# An antibody Fv against the helical face of a Vagococcus post-transcriptional regulator

The surface covered by this antibody was a largely helical face of a post-transcriptional regulator from Vagococcus. An N-terminal loop led into a helical stretch bearing aromatic and basic side chains, beside a second stretch that mixed hydrophobic and acidic ones. All structures and binding effects described here were computed by a structure prediction model, and none was measured in a laboratory.

Target sequence: MTNKLKWREAFLLRHSLKRKLKEFHRAGYLNVVETEMWDYLIEKKWKSSSDKTITEYKNDIKNIVINDFFDYQQLKAQVKNVDSFDFGDIQDLL

Starting Fv: VH: EVQLVESGGNLVQPGGSLRLSCEVSGFSISRYAMSWVRQAPGQGLEWLSIINPYGKINYAESVKDRFTISRPDSKNTLYLQMNSLRAEDTGTYFCARIPFFPNPNEIVWGQGTTVTVSS VL: DIQMTQSPSSLSASVGDRVTITCQASQDIIDALNWYQQKPGKAPKLLIYGASNLHTGVSSKFSGSGSGTHFTLTISSLQPEDIATYYCQQFLDPPFSFGGGTKVEIK

In silico complex, binder last:
Amino acid sequence: MTNKLKWREAFLLRHSLKRKLKEFHRAGYLNVVETEMWDYLIEKKWKSSSDKTITEYKNDIKNIVINDFFDYQQLKAQVKNVDSFDFGDIQDLL
Amino acid sequence: EVQLVESGGNLVQPGGSLRLSCEVSGFSISRYAMSWVRQAPGQGLEWLSIINPYGKINYAESVKDRFTISRPDSKNTLYLQMNSLRAEDTGTYFCARIPFFPNPNEIVWGQGTTVTVSS
Amino acid sequence: DIQMTQSPSSLSASVGDRVTITCQASQDIIDALNWYQQKPGKAPKLLIYGASNLHTGVSSKFSGSGSGTHFTLTISSLQPEDIATYYCQQFLDPPFSFGGGTKVEIK
């Protein structure tokens, strides 16, 4: 089951995400950008989810663990390097 | 530099079909929402369709079931397949790159391609 | 669906005048509203995003305000280069409808 976040939901979550991004920047990770955080949430946390409330989505954003985020970014970089063979989403393989 | 170039606009008869293309450069099409907007001669802008980075698609009711938006994974090109064309589909068709989330990336428009539906 | 009602449909003003264009949404759209300028034969140009944020490279003579259902675009001092049609667009929920446009002319 693929989670396809609705437009309205994404818009309602924007401030929670910006707050979390500021938390990362305060911790010294100045190169993290908003789209990377959206990618992490959608592909790692929400891809298999069904039927979350806006509050549950906000809690997921609030509870991002920095190490888990960067573990995902490192894995994503490894998959990108083999992208020319059209391997698809590696999350299903883990 | 970010560019969007529409093509495929032509003169067609009512009931005909046409496929528009929007070739993009300077970014990966898969990381943005992509949209089609049209403008009839002397009229306002009409939103037609959007596809988000994760494949969710929405259509305006006026073109639902006649138009199909797509972006094949291996290409940096957005398409609009237009079937059962009507005179009221006459206009200039723009593609646009839309930030899916509010972020500093700007909305970018193509220059448009002209479709004329006339007997 | 969210309807966007824009007014006036056209206006004529003198060089140097303050111009205000309004946009009304049929439902609460928070601040999910963009303003565009379009000159004849050209693609639309983003002026204001998220109701009140000036887009990069756009003159500060343009400003946007409002939230909920009532929004305004203001041109602080109208100049000949501002002759264009202006559109609002909501981006909260599809269909991402536009207002009908406001054609701005110089007297």

Numbering runs sequentially along each chain and follows no antibody scheme. Antibody residues are marked heavy or light, and all others belong to the target.

In the starting complex, target Trp7 was surrounded by heavy Ala33, Ile50, Asn52 and Phe100 and light Pro94 and Phe96, and was hydrogen-bonded to heavy Asn58. Target Phe11 lay against light Ile30, Ala32, Phe91 and Leu92. Salt bridges joined light Asp31 to target Arg14, light Asp93 to target Arg8, and heavy Arg31 to target Asp39. This Fv was the current lead at the outset, and each design was built on, and compared with, the lead at the time.

## The heavy loops facing target Trp7 and Trp38

The first design, heavy p.Tyr54Gln + p.Gly55Ile + p.Phe101Ala + light p.Phe96Trp, was predicted to weaken binding greatly. In CDR-H2, heavy Tyr54 had hydrogen-bonded to target Asp39 and rested on Ile42, while heavy Gly55 had grazed target Lys4. Heavy Phe101 in CDR-H3 had covered target Ala10 and Trp38, and light Phe96 in CDR-L3 had met target Trp7. The model could not place the variant reliably. Disturbed aromatic packing in three loops was a plausible cause, but no single mutation could be blamed.

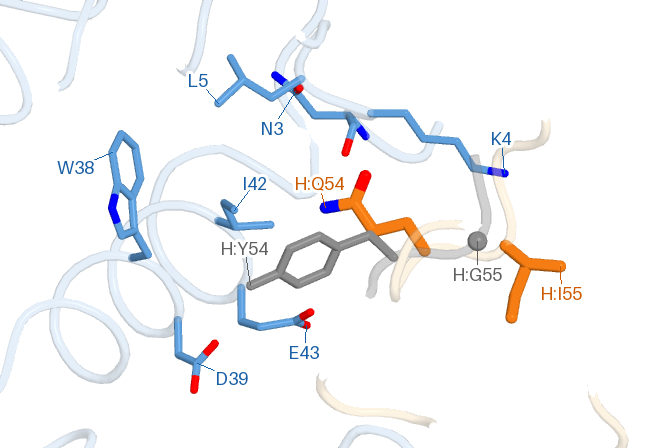
Heavy p.Tyr54Gln + p.Gly55Ile overlaid on the earlier pose, with old side chains in gray, new ones in orange, and target residues, including Lys4, Asp39 and Ile42, in blue. In every panel, a dashed line is a polar contact in that particular model; the text counts only contacts that most of the models share.

Heavy p.Phe100Tyr + p.Phe101Leu ranked far lower than the current lead. These neighboring CDR-H3 rings had together spanned target Trp7, Ala10 and Trp38. Adding a hydroxyl to one and making the other aliphatic were chemically modest changes, yet no dependable pose emerged to show which was responsible.

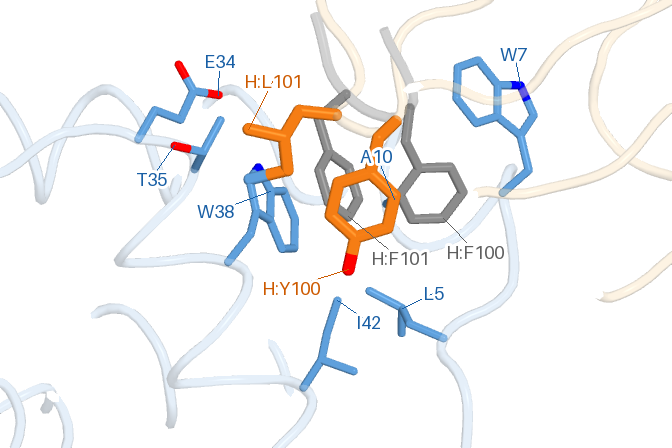
Heavy p.Phe100Tyr + p.Phe101Leu beside target Trp7, Ala10, Trp38 and Ile42.

With heavy p.Phe101Met + p.Pro102Glu, the Fv was much less likely to bind, by the model. A flexible chain replaced the ring against target Ala10 and Trp38, and an acid replaced a proline that had brushed target Glu34. Charge repulsion or a looser CDR-H3 may have contributed, although the new arrangement was too uncertain to tell.

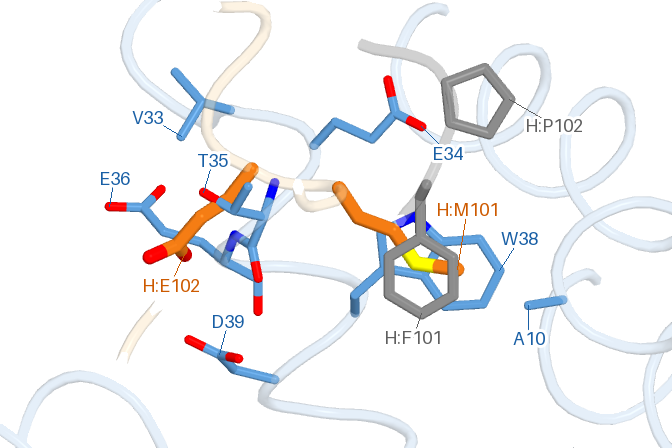
Heavy p.Phe101Met + p.Pro102Glu superimposed on the earlier pose near target Ala10, Glu34 and Trp38.

Heavy p.Phe101Pro alone was predicted to strengthen binding, and this design became the current lead. Proline kept the contact with target Trp38 and gave up the one with Ala10. Other residues gained packing: heavy Phe100 with target Ile42, heavy Pro102 with target Trp7, and heavy Tyr54 with target Glu43. Because proline is compact and restricts the backbone, it probably shaped the loop so that its neighbors fitted more closely.

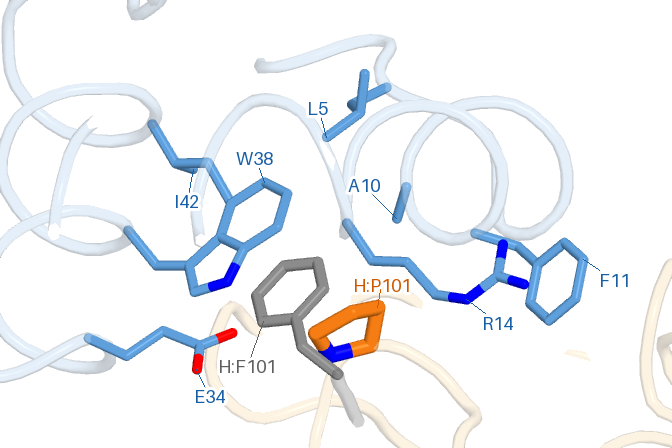
Heavy p.Phe101Pro with target Ala10, Trp38 and Ile42.

Heavy p.Asn52Asp + p.Pro104Glu ranked higher, and both mutations were carried forward. In CDR-H2, heavy Asn52 had by then only skimmed target Trp7, whereas the aspartate packed against it. Heavy position 104 in CDR-H3 had no persistent target contact before or after. The closer fit at the tryptophan offered one explanation, but an indirect effect through CDR-H3 could not be excluded.

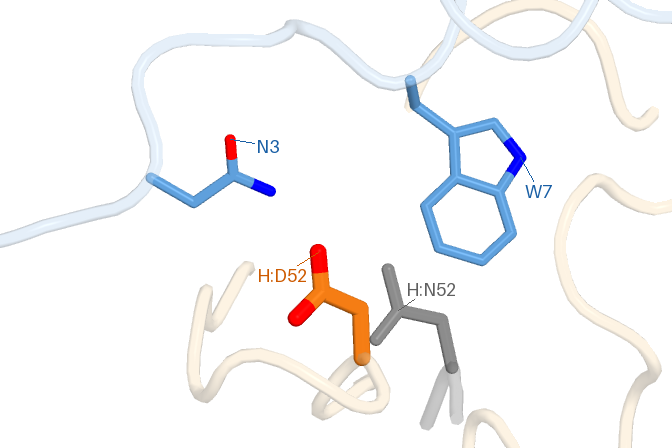
Heavy p.Asn52Asp next to target Asn3 and Trp7.

The combination heavy p.Tyr54His + p.Pro101Asn + light p.Ile30Leu + p.Pro94Ile was predicted to destabilize the complex severely. In the current lead, heavy Tyr54 lay against target Asn3, Trp38, Asp39, Ile42 and Glu43, hydrogen-bonding to both the side chain and backbone of Asp39. Heavy Pro101 met target Ala10 and Trp38, light Ile30 met target Phe11, and light Pro94 met target Trp7. The variant had no trustworthy pose. Histidine may have been too short to replace tyrosine, and removing two prolines may have relaxed their loops.

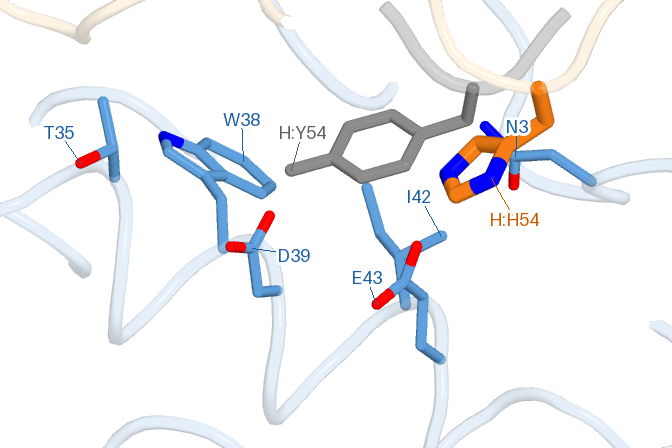
Heavy p.Tyr54His laid over the earlier pose among target Asn3, Trp38, Asp39, Ile42 and Glu43.

## CDR-H3 and the surface between target Asn3 and Ile42

Heavy p.Ser28Thr + p.Phe100Tyr + p.Glu106Gly + light p.Phe91Tyr was predicted to stabilize the complex, and all four mutations passed into the current lead. Heavy Tyr100 preserved the ring's packing against target Trp7, Ala10, Trp38 and Ile42 and added a hydrogen bond to target Asn3. The other three positions made no lasting target contact in either design. The new bond was thus the most visible explanation, though it was not tested alone. The same tyrosine had ranked far lower alongside heavy Leu101, suggesting that its surroundings mattered.

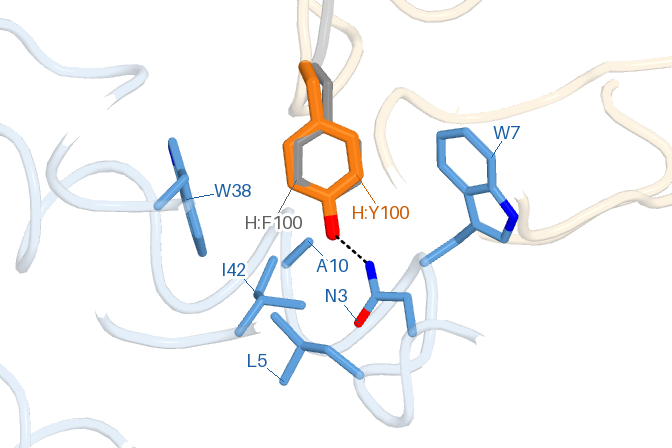
Heavy p.Phe100Tyr among target Asn3, Trp7, Ala10, Trp38 and Ile42.

A design carrying heavy p.Met34Trp + p.Tyr100Trp + p.Pro101Val + p.Asn103Leu ranked lower. Heavy Trp100 still reached target Trp7, Ala10 and Trp38, but lost Ile42 and the bond to Asn3. Heavy Val101 kept the proline's contacts, heavy position 103 switched from target Phe11 to Trp7, and heavy position 34 remained without a steady partner. The pose shifted, giving heavy Arg31 a salt bridge to target Glu43 while heavy Asp52, Tyr54 and Lys56 lost contacts with target Asn3. The added bulk may have pushed the antibody off the N-terminal loop.

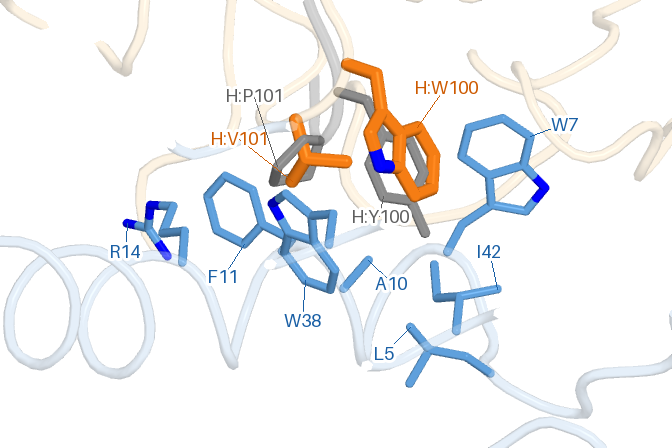
Heavy p.Tyr100Trp + p.Pro101Val facing target Trp7, Ala10, Trp38 and Ile42.

Predicted binding weakened sharply with heavy p.Arg31Lys + p.Lys56Tyr + p.Tyr100Arg + light p.Leu92Arg. Heavy Arg31 in CDR-H1 had only glanced against target Thr35, but heavy Lys56 and Tyr100 had both hydrogen-bonded to target Asn3. Light Leu92 had packed against target Arg8 and Phe11, with a backbone hydrogen bond to the former. The model settled on no convincing pose. Placing arginines at two packing sites, one beside a target arginine, was probably costly.

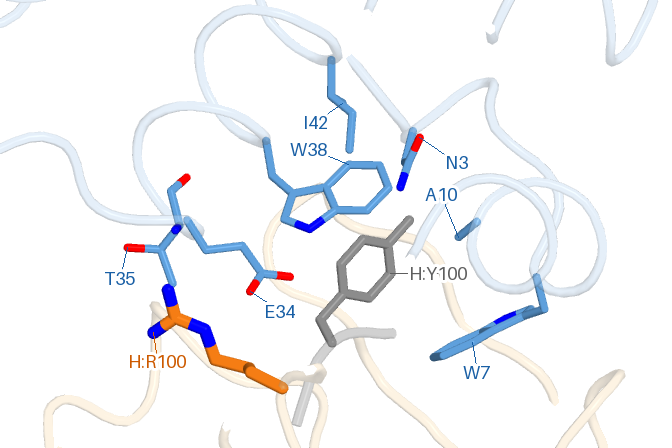
Heavy p.Tyr100Arg mapped onto the earlier pose near target Asn3, Trp7, Trp38 and Ile42.

The reversion heavy p.Pro101Phe made binding far less likely, by the model. Proline had fitted against target Ala10 and Trp38, and with phenylalanine restored the complex could no longer be modelled with confidence. Since the starting Fv had accommodated this ring, the altered interface appeared to have grown dependent on the proline's small size or backbone shape.

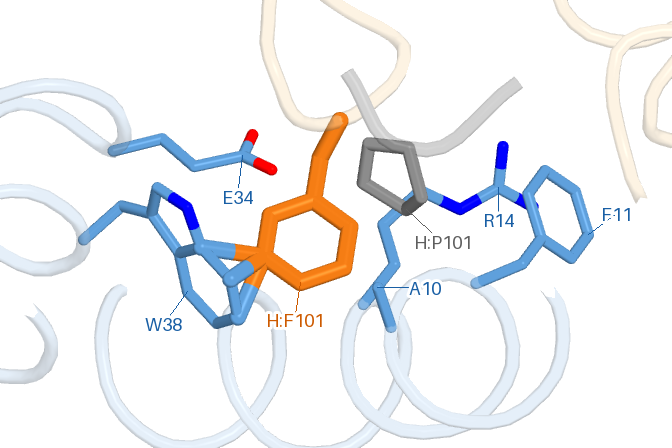
Heavy p.Pro101Phe beside target Ala10, Phe11 and Trp38.

Heavy p.Tyr100Leu + light p.Leu92Met ranked far below the current lead. Leucine could supply neither the tyrosine's hydrogen bond to target Asn3 nor its flat ring against Trp7 and Trp38. Methionine put a more flexible chain at the site that had met target Arg8 and Phe11. Either change could have contributed, and no reliable structure was available to separate them.

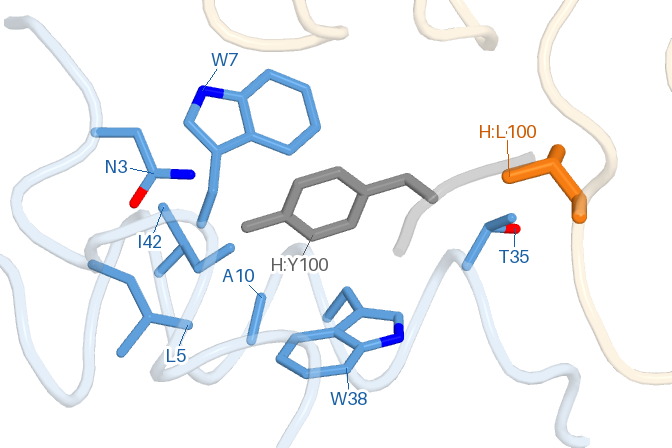
Heavy p.Tyr100Leu overlaid on the earlier pose with target Asn3, Trp7, Ala10 and Trp38.

## The residues around target Trp7 and Asn3

Heavy p.Arg31Tyr + p.Ile50Leu + p.Lys56Tyr + light p.Asp93Arg was predicted to destabilize the complex greatly. Heavy Tyr31 found no stable partner, and heavy Leu50 retained the packing against target Trp7. Heavy Tyr56 also met Trp7, abandoning the lysine's packing and hydrogen bond at target Asn3. In CDR-L3, the charge reversal erased the salt bridge to target Arg8, leaving only marginal contact with Trp7 and Arg8. Heavy Asp52 and Tyr54 also lost target Asn3, and the latter lost target Trp38. Both chains had surrendered polar anchors, which plausibly explained the large drop.

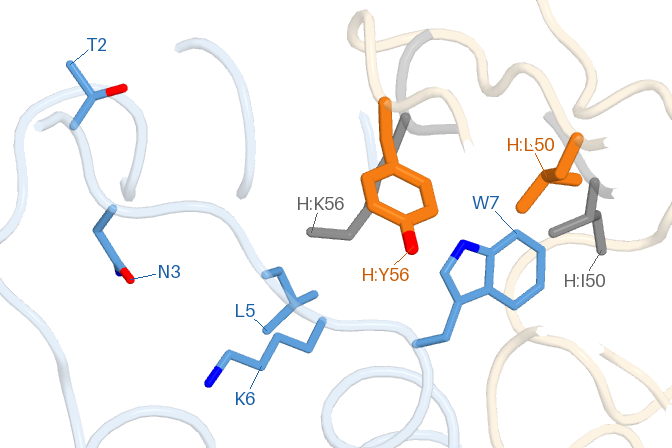
Heavy p.Ile50Leu + p.Lys56Tyr near target Asn3, Leu5 and Trp7.

On its own, heavy p.Tyr100Lys was predicted to weaken binding drastically. The tyrosine had linked target Asn3 with the hydrophobic patch of Trp7, Ala10, Trp38 and Ile42, and the lysine variant could not be positioned with any assurance. As with arginine earlier, a flexible, charged chain seemed a poor substitute for the ring, and here no other mutation shared the responsibility.

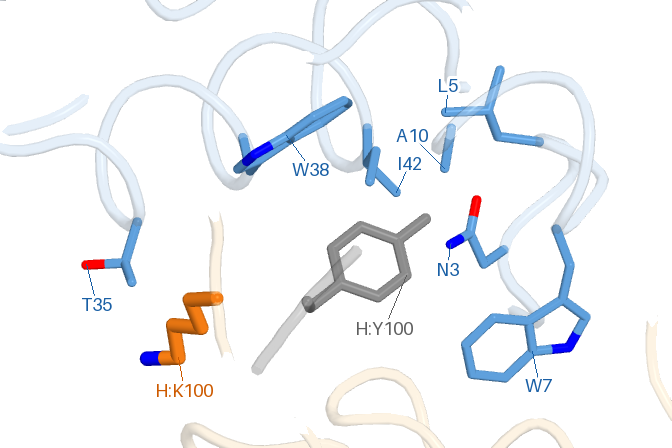
Heavy p.Tyr100Lys superimposed on the earlier pose among target Asn3, Trp7, Trp38 and Ile42.

Heavy p.Ile50Leu + p.Asn58Arg left the Fv less likely to bind, by the model. Heavy Leu50 again packed against target Trp7, but heavy Arg58 lost the asparagine's hydrogen bond to that residue and found no lasting replacement. The bonds from heavy Tyr54 to the backbone of target Asp39 and from light Leu92 to that of target Arg8 also disappeared. New packing of heavy Pro102 against target Ala10 and a salt bridge from heavy Glu104 to target Arg14 apparently did not compensate.

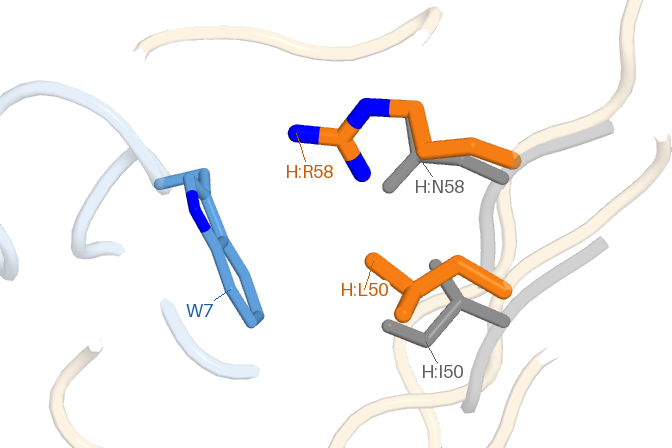
Heavy p.Ile50Leu + p.Asn58Arg next to target Trp7.

The pair heavy p.Pro102Val + light p.Phe96Asn ranked much lower. Both original residues had lain against target Trp7, one from CDR-H3 and the other from CDR-L3. The variant's binding mode was unresolved, but freeing a proline-constrained backbone and exchanging a ring for a small amide may have opened the enclosure around the tryptophan.

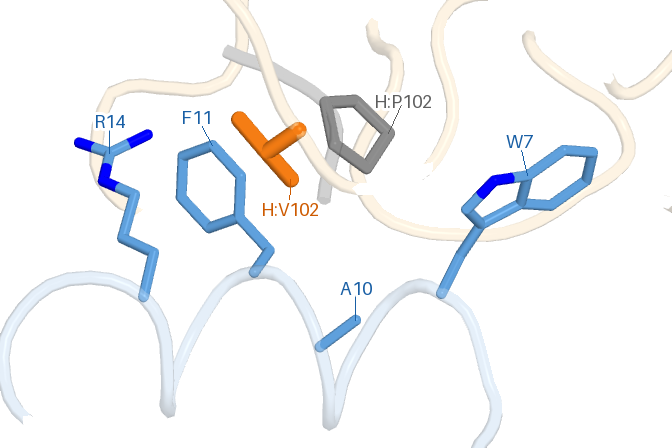
Heavy p.Pro102Val with target Trp7, Ala10, Phe11 and Arg14.

For heavy p.Lys56Asp + p.Tyr100Phe, the model predicted a much less stable complex. Heavy Asp56 lost the lysine's hold on target Asn3, and heavy Phe100, lacking the hydroxyl, kept only its contact with target Trp7. Heavy Asp52 and Tyr54 parted from target Asn3 as well, and heavy Tyr54 from target Trp38. Phenylalanine had served in earlier leads, so the severity may have reflected the aspartate, or the removal of two partners of Asn3 at once.

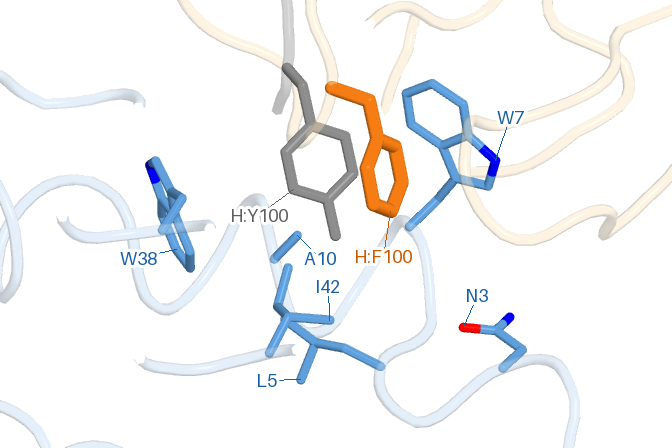
Heavy p.Tyr100Phe beside target Asn3, Trp7, Trp38 and Ile42.

Heavy p.Asp52Asn + p.Tyr54Pro was predicted to weaken binding severely. Heavy Asp52 had hydrogen-bonded to target Asn3, while heavy Tyr54 had bridged from Asn3 to the helix around target Asp39. No credible pose remained. Asparagine had been accommodated in the starting Fv, so suspicion fell mainly on the proline, which removed the ring and hydroxyl and could have distorted CDR-H2, although the two mutations were not separated.

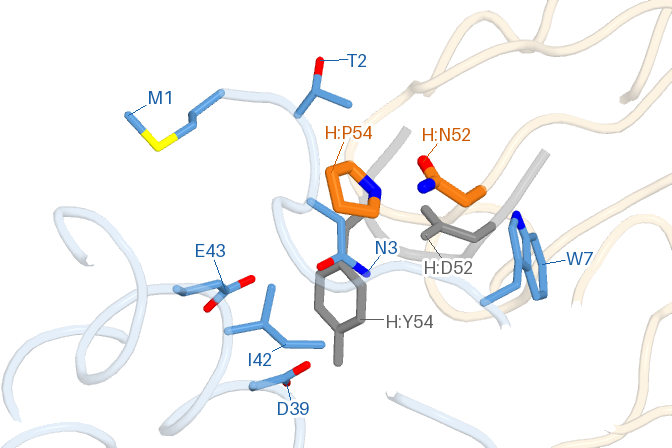
Heavy p.Asp52Asn + p.Tyr54Pro laid over the earlier pose near target Asn3, Trp7, Asp39 and Ile42.

## The interface as a whole

The best design carried heavy p.Ser28Thr + p.Asn52Asp + p.Phe100Tyr + p.Phe101Pro + p.Pro104Glu + p.Glu106Gly + light p.Phe91Tyr. It ranked far higher than the starting Fv, and its interface was predicted with confidence.

Final Fv: VH: EVQLVESGGNLVQPGGSLRLSCEVSGFTISRYAMSWVRQAPGQGLEWLSIIDPYGKINYAESVKDRFTISRPDSKNTLYLQMNSLRAEDTGTYFCARIPYPPNENGIVWGQGTTVTVSS VL: DIQMTQSPSSLSASVGDRVTITCQASQDIIDALNWYQQKPGKAPKLLIYGASNLHTGVSSKFSGSGSGTHFTLTISSLQPEDIATYYCQQYLDPPFSFGGGTKVEIK

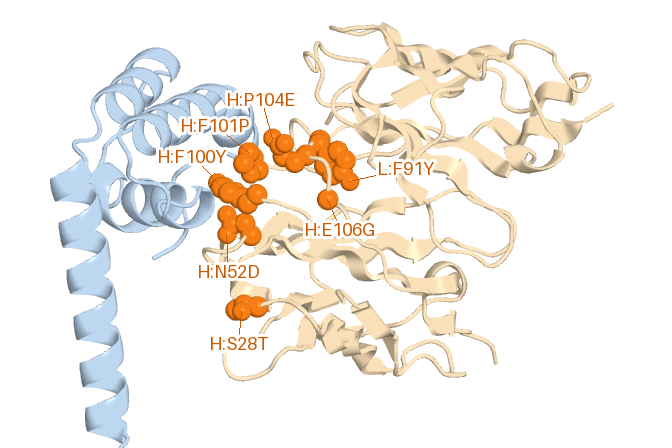
The whole final complex, with the target in pale blue, the antibody in pale orange, and side chains that differ from the start as orange spheres.

The predictions favored a binder that enclosed target Trp7 with nonpolar and aromatic side chains, here heavy Ala33, Ile50, Tyr100 and Pro102 and light Pro94 and Phe96, together with a hydrogen bond from heavy Asn58. Light Ile30, Ala32 and Leu92 gave target Phe11 a hydrophobic seat, and light Asp31 and Asp93 matched target Arg14 and Arg8 with opposite charges. Most of these roles were inferred from contacts and combined mutations.

The clearest preferences, each supported by single mutations, were a compact, rigid proline at heavy 101 and a tyrosine at heavy 100, whose ring covered the hydrophobic patch while its hydroxyl was placed to bond with target Asn3. The model also favored hydrogen-bonding partners for Asn3 at heavy Asp52 and Lys56, and a tyrosine at heavy 54 reaching target Asp39. By these predictions, the changes to avoid were charged or aliphatic residues at heavy 100, a return to phenylalanine at heavy 101, loss of the ring at heavy 54, positive charge facing target Arg8, and combinations that broke up the contacts around target Asn3.